The target was a MalT-like TPR region domain-containing protein from Allomeiothermus silvanus. Its binding site was a mostly helical surface where hydrophobic side chains lay among charged and polar ones.

Target sequence: MKAAQTLQKALRLLERGQWNSALEELRLAIHYAGRENDLVTEVQARVALGGALLSAPFASMQQGSRALPLREARIQLEQALKLAAGLEDQDLVRAEVSRAHELLGALPQT

The starting design was a three-helix minibinder of 69 residues: SISPQEVENAKVGLGYLRQLRRNPLARKYGLSGEPALLAEFVEPMGVTEEELDAAIREVEAFLARAAAS

The two are predicted to dock like this:
Amino acid sequence: MKAAQTLQKALRLLERGQWNSALEELRLAIHYAGRENDLVTEVQARVALGGALLSAPFASMQQGSRALPLREARIQLEQALKLAAGLEDQDLVRAEVSRAHELLGALPQT
Amino acid sequence: SISPQEVENAKVGLGYLRQLRRNPLARKYGLSGEPALLAEFVEPMGVTEEELDAAIREVEAFLARAAAS
Repeated sequence: MKAAQTLQKALRLLERGQWNSALEELRLAIHYAGRENDLVTEVQARVALGGALLSAPFASMQQGSRALPLREARIQLEQALKLAAGLEDQDLVRAEVSRAHELLGALPQT
Repeated sequence: SISPQEVENAKVGLGYLRQLRRNPLARKYGLSGEPALLAEFVEPMGVTEEELDAAIREVEAFLARAAAS
């Protein structure tokens, strides 16, 4: 309940381009989802966080510093896929799974 | 020359790096367990404090150059 409400707030902040506030709310949503065992919201929040970190402000950081948002984005997306694979009803996050695969496929391979 | 959008993007990026360096959730929402929150977001990345501080200095140097031009 709290996790889902926090996620919706974060998504509105992303739509407004309030990047750092959105990141804070996404991390809080992930935290609440873990405490509530709300796996659907956790998947959704982790995919949203990964996507945000691959968006223009972070993609345009200096090359050395850019490694950190890329590294976190990969971890968040991979964790979301791991959680989604454990769900009984994986249809609940099918769009998020597709988005996570799309985003991971666009990352540089090291 | 450095554009205003590049400066704004760098400020957003600096905010992200500083969030990793600090525990903004504890400060903003009164959450306890500062080391646990830092470990939750930083430890899985395998980044050291030295690596994070170097990244912060790189962005700060960029912003200082932009301010000087």

Every structure and binding effect described here came from computation, with nothing measured. Each mutant was made from the best binder so far, called the template, and compared with it.

## Mutant 1: positions 47 and 58

Two binder swaps came together: valine 47 to leucine and glutamate 58 to leucine. Val47, in a loop, had rested on the target's Leu68, while Glu58 lay against its Gln62 and Gly64 and hydrogen-bonded to its Ser65. The pair was predicted to weaken binding greatly. No reliable pose emerged. Leucine could not supply glutamate's hydrogen bonds, but either swap might have been responsible.

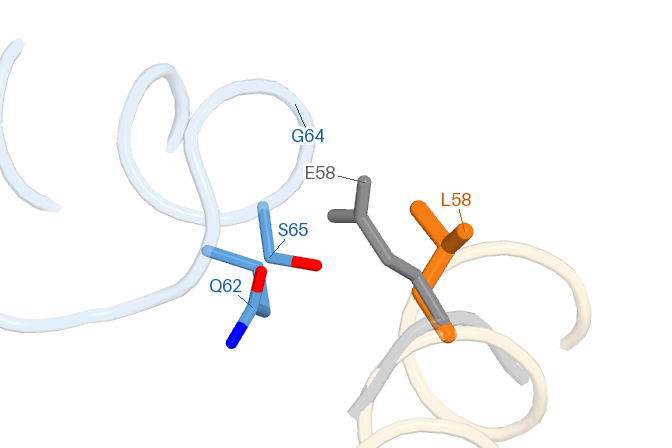
Glutamate 58 to leucine, overlaid on the template's pose near target Gln62, Gly64 and Ser65, with the old side chain gray, the new one orange and target residues blue. These views use one predicted model apiece and draw its polar contacts as dashes; the discussion ignores those that don't recur across predictions.

## Mutant 2: position 41

In the binder's second helix, phenylalanine 41 to leucine replaced a ring lying against the target's Arg27. Predicted binding hardly moved, so the template stayed. Leucine kept that contact, suggesting that an aromatic ring was not essential.

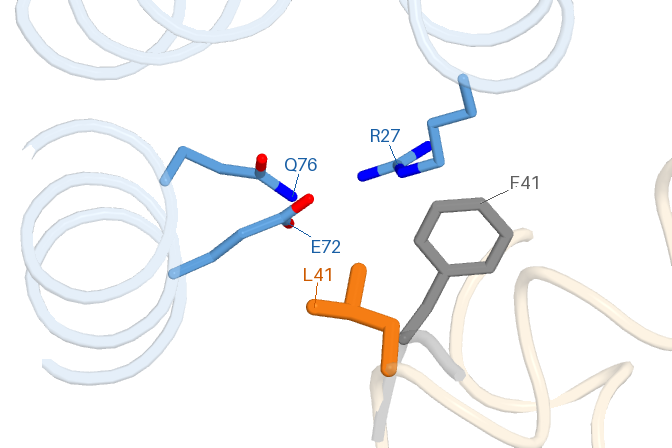
Phenylalanine 41 to leucine, with target Arg27, Glu72 and Gln76.

## Mutant 3: position 52

Leucine 52 to aspartate altered a third-helix residue that only grazed the target's Leu68. By the score, this mutant was far inferior. It had no dependable pose, perhaps because the charge disrupted the binder's own packing.

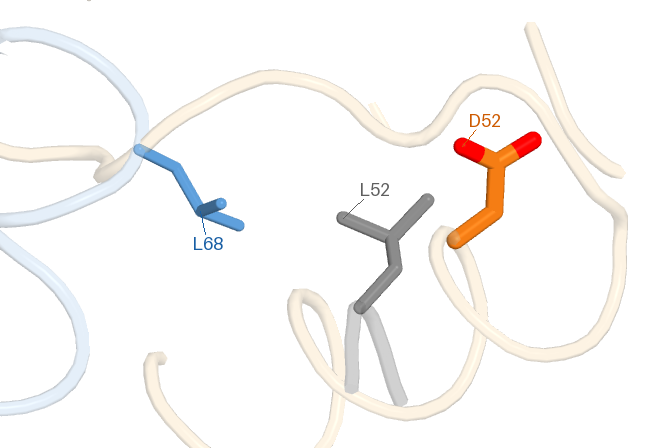
Leucine 52 to aspartate, overlaid on the template's pose beside target Leu68.

## Mutant 4: position 25

The binder's Leu25, late in the first helix, touched the target's Arg27 and Leu28. Swapping leucine 25 to proline left predicted binding much as it was. Proline made no lasting target contact, so leucine's packing seemed dispensable.

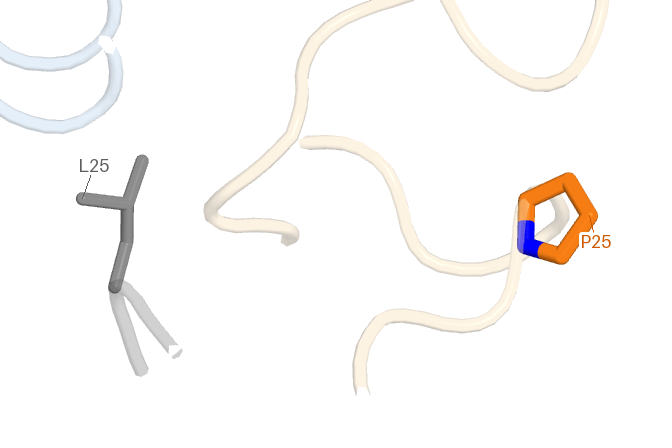
Leucine 25 to proline, with the old binder overlaid on the new pose.

## Mutant 5: position 25 again

Leucine 25 to serine changed that same neighbor of the target's Arg27 and Leu28. Mutant and template were about level by the score, and leucine remained. Serine had no consistent contact, and the pose shifted, with binder Gln19 reaching target Arg27 as binder Phe41 left it. These exchanges may have balanced out.

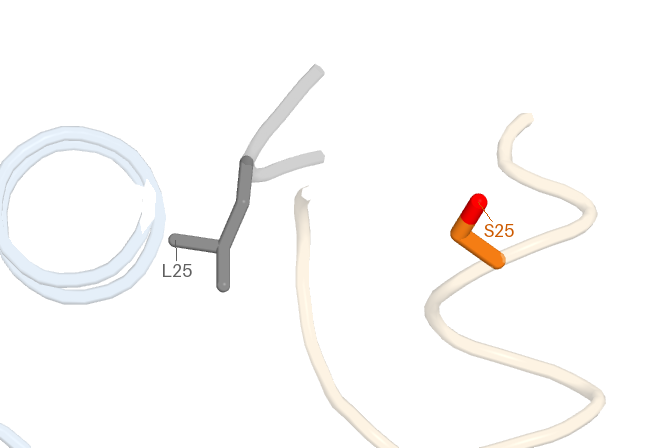
Leucine 25 to serine, with the old binder overlaid on the new pose.

## Mutant 6: position 17

Leucine 17 to tryptophan enlarged a first-helix residue nestled against the target's Met61 and Leu68. The swap was predicted to weaken binding. Tryptophan kept Met61 but traded Leu68 for Ser65, and the binder lost hydrogen bonds to target Ser60 and Ser65. The ring was probably too bulky.

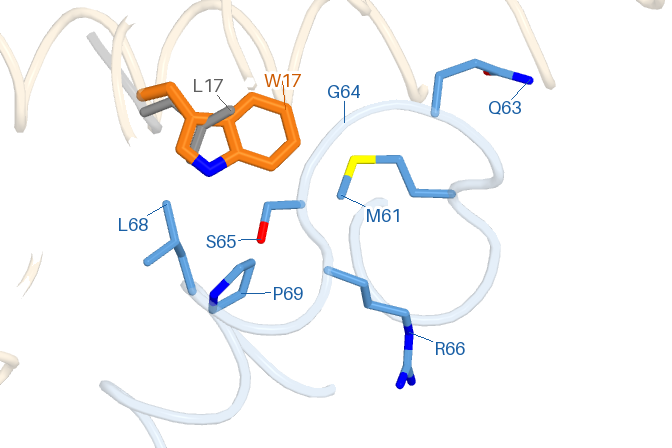
Leucine 17 to tryptophan, with target residues including Met61, Ser65 and Leu68.

## Mutant 7: position 13

Glycine 13 to glutamate added a side chain where the first helix just brushed the target's Phe58 and Met61. Predicted binding weakened sharply, and no convincing pose was found. This greasy spot likely offered neither room nor a partner for the charge.

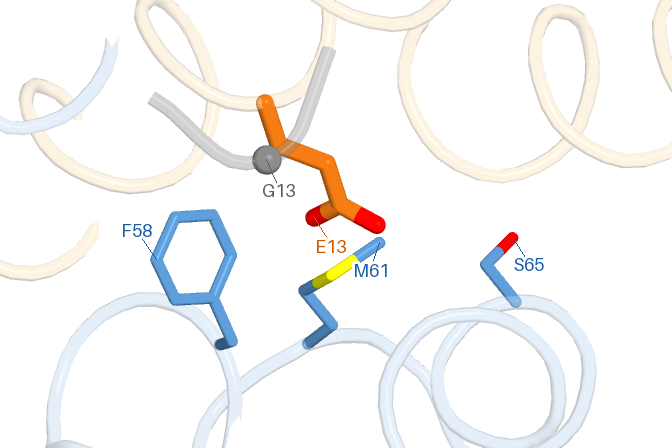
Glycine 13 to glutamate, overlaid on the template's pose near target Phe58, Met61 and Ser65.

## Mutant 8: position 12

Next came valine 12 to isoleucine. In the first helix, Val12 touched the target's Trp19, Pro57 and Phe58, with a backbone hydrogen bond to its Asn20. The score showed little difference, and valine stayed. Isoleucine preserved those contacts, its extra carbon apparently adding nothing useful.

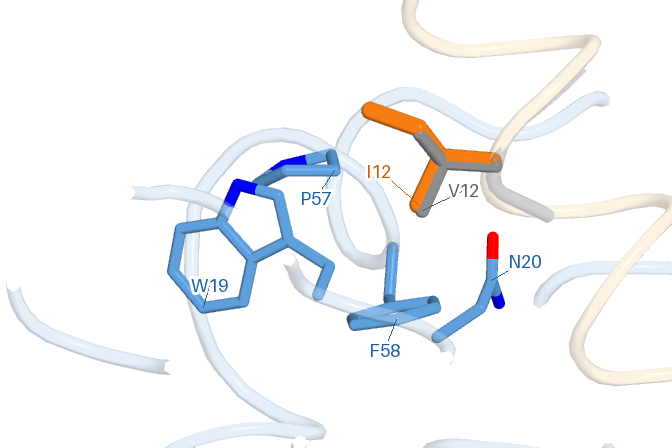
Valine 12 to isoleucine, with target Trp19, Asn20, Pro57 and Phe58.

## Mutant 9: position 47

Valine 47 to threonine put a hydroxyl into the loop residue resting on the target's Leu68. The result was markedly inferior by the score, with no trustworthy pose. Since the two residues have similar shapes, polarity was the likely problem.

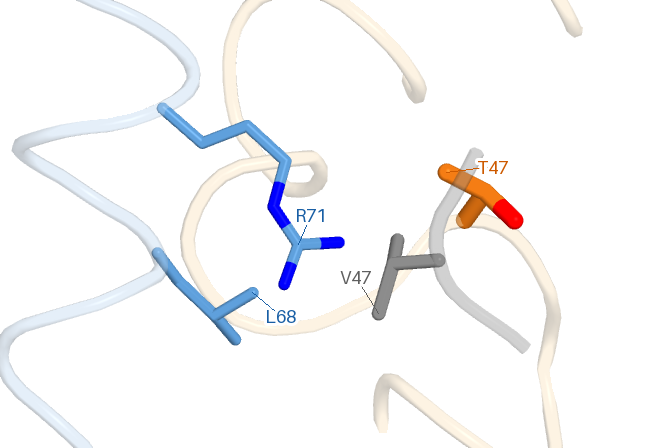
Valine 47 to threonine, overlaid on the template's pose near target Leu68 and Arg71.

## Mutant 10: position 16

Tyrosine 16 to isoleucine replaced a first-helix ring that contacted the target's Leu23, Leu53, Phe58, Leu68 and Pro69. The tyrosine also hydrogen-bonded to target Asn20, Glu72 and the Leu68 backbone. This swap was predicted to weaken binding severely. Isoleucine reached only Leu23 and Phe58, and the hydrogen bonds vanished. The pocket apparently needed tyrosine's length and polar tip.

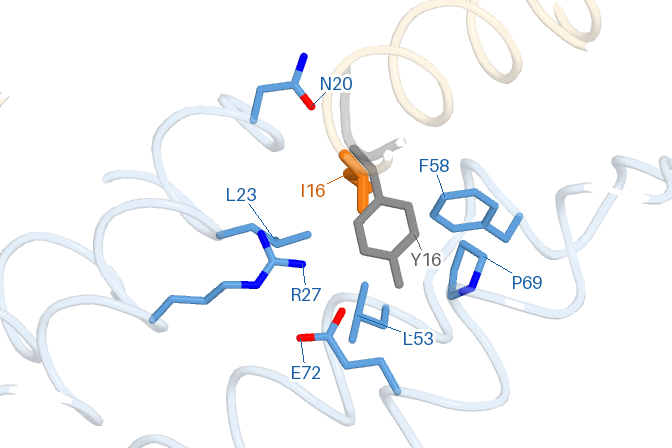
Tyrosine 16 to isoleucine, with target residues including Leu23, Leu53, Phe58, Pro69 and Glu72.

## Mutant 11: position 17

Leucine 17 to glutamate revisited the binder's contact with target Met61 and Leu68. The score placed it far below the template, and its pose was uncertain. Taken with tryptophan, this suggested that the patch suited a medium-sized hydrophobic residue.

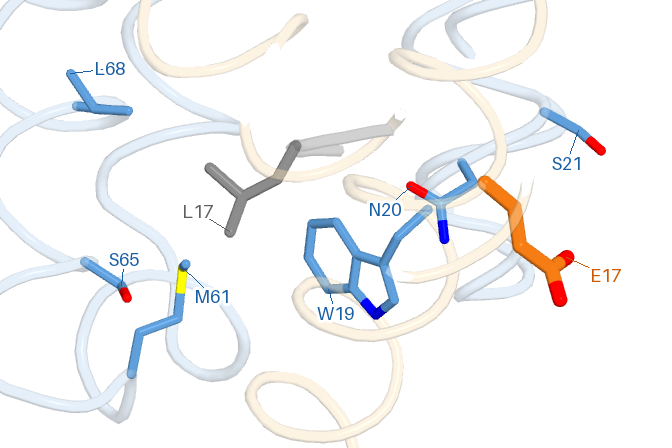
Leucine 17 to glutamate, overlaid on the template's pose near target residues including Met61 and Leu68.

## Mutant 12: position 55

Alanine 55 to lysine lengthened a third-helix residue that touched the target's Ser65 and formed a backbone hydrogen bond with it. Binding was predicted to stay about the same, and alanine was retained. Lysine found no stable partner, and binder Leu17 lost its hold on target Met61 and Leu68. The contacts did not explain why this cost so little.

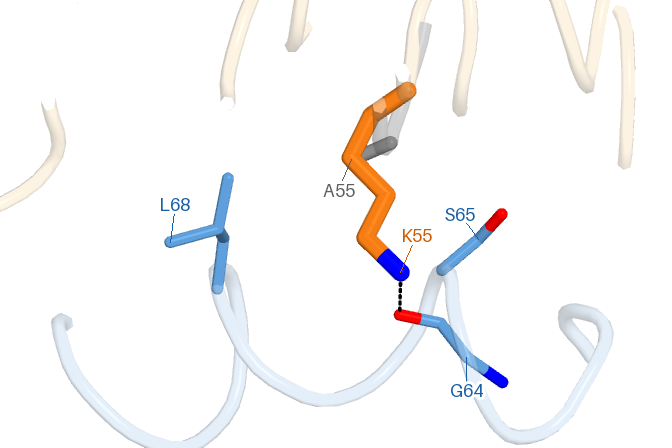
Alanine 55 to lysine, with target Gly64, Ser65 and Leu68.

## Mutant 13: position 20

In the first helix, leucine 20 to glutamate charged a residue that only skimmed the target's Arg27 and Glu72. It proved far inferior by the score. Glutamate formed a salt bridge with Arg27 but sat near the like-charged Glu72, and binder Tyr16 lost its hydrogen bond to the target's Leu68 backbone. Repulsion and disturbed contacts probably outweighed the bridge.

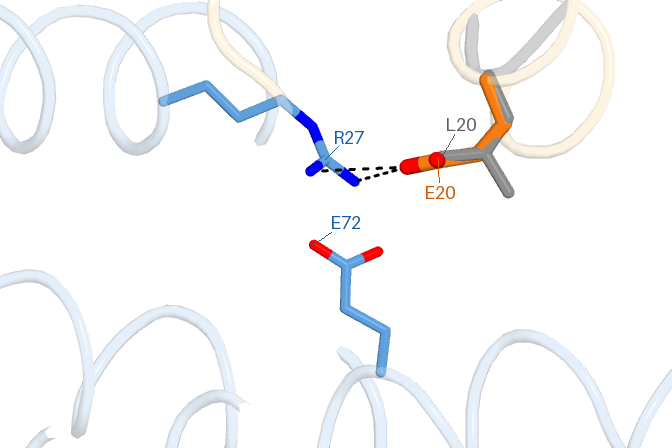
Leucine 20 to glutamate, with target Arg27 and Glu72.

## Mutant 14: position 47 again

Valine 47 to tryptophan brought a large ring to the loop's contact with target Leu68. Weaker binding was predicted. Tryptophan scarcely met the target's Leu68 and Arg71, and binder Met45 lost Leu68. Together with threonine, this pointed to a need for both compactness and hydrophobicity.

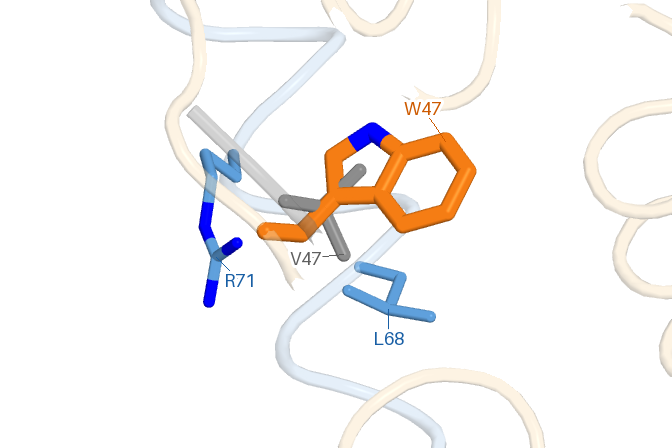
Valine 47 to tryptophan, with target Leu68 and Arg71.

## Mutant 15: position 12

Valine 12 to asparagine placed an amide where valine had touched the target's Trp19, Pro57 and Phe58. This was predicted to strengthen binding, and the mutant became the template. Asparagine retained Trp19 and the backbone hydrogen bond to target Asn20 but gained no partner, so the contacts left the improvement unexplained.

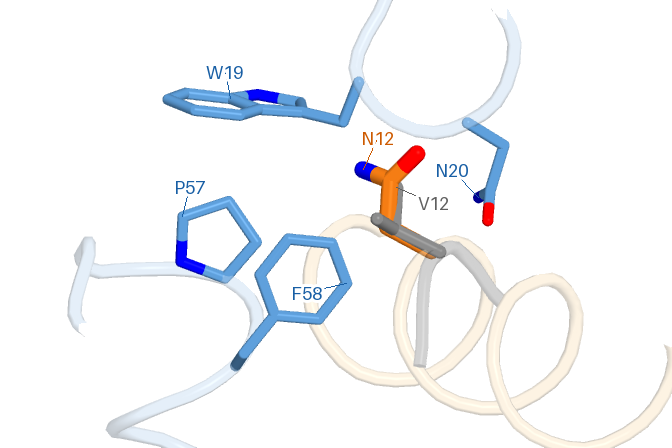
Valine 12 to asparagine, with target Trp19, Asn20, Pro57 and Phe58.

## Mutant 16: positions 37 and 40

Leucine 37 to isoleucine and glutamate 40 to glutamine were combined in the second helix. Leu37 had leaned on the target's Leu28 and His31, and Glu40 had hydrogen-bonded to that histidine. The mutant was superior by the score, and both swaps were carried forward. Each new residue kept His31, though isoleucine lost Leu28. Binder Phe41 gained target Leu49 and Gln76, so the helix may have settled more snugly, but neither swap could be credited alone.

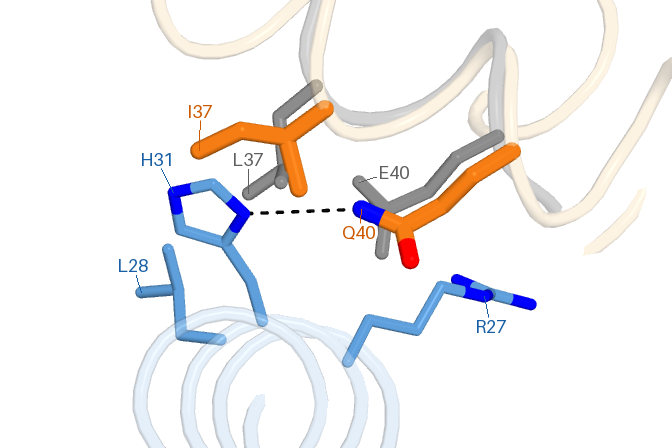
Leucine 37 to isoleucine and glutamate 40 to glutamine, with target Arg27, Leu28 and His31.

## Mutant 17: position 24

Proline 24 to phenylalanine changed a first-helix residue with no persistent target contact. Predicted binding strengthened, making this the new template. Phenylalanine had no lasting contact either. However, binder Leu20 now met target Leu68, binder Glu34 and Ile37 met target Leu28, and Glu34 no longer sat near the like-charged target Glu24. The benefit was probably indirect, through a rearranged binder.

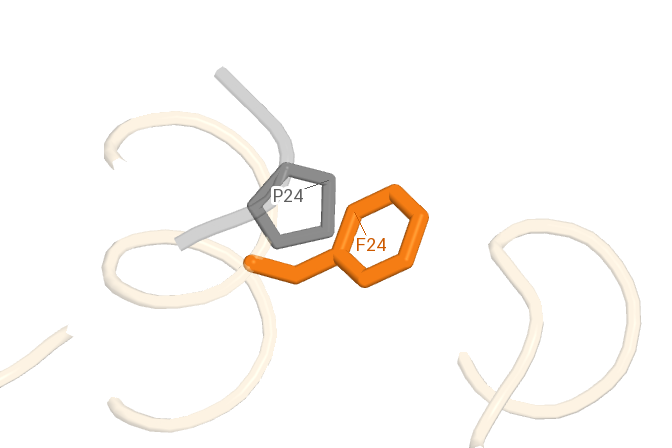
Proline 24 to phenylalanine, with no target residue near enough to be drawn.

## What the target favored

The best design overall carried Asn12, Phe24, Ile37 and Gln40. It was far superior to the start by the score, and its interface was modelled with confidence.

Final sequence: SISPQEVENAKNGLGYLRQLRRNFLARKYGLSGEPAILAQFVEPMGVTEEELDAAIREVEAFLARAAAS

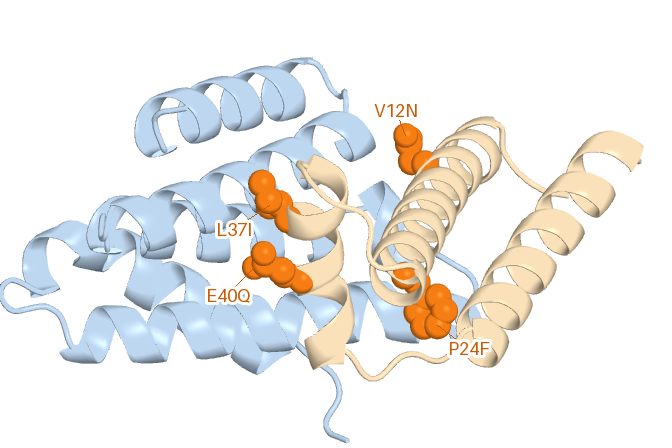
The final complex, with the target pale blue, the binder pale orange and side chains differing from the start as orange spheres.

The predictions favored an interface anchored by binder Tyr16, with its ring in the target's hydrophobic pocket and hydrogen bonds to target Glu72 and the Leu68 backbone. Around target Leu68, they favored modest hydrophobic residues: leucine at binder positions 17, 20 and 52 and valine at 47. Glycine suited position 13. Binder Met45 against target Ile75, Glu51 paired with target Arg71, and Glu58 bonded to target Ser65 also persisted, though none was tested alone.

Binder positions 25, 41 and 55 tolerated the swaps tried. The predictions preferred asparagine at 12, phenylalanine at 24, and isoleucine 37 together with glutamine 40 beside target His31. They argued against acidic residues at 13, 17, 20 or 52, tryptophan at 17 or 47, threonine at 47, and giving up the tyrosine at 16.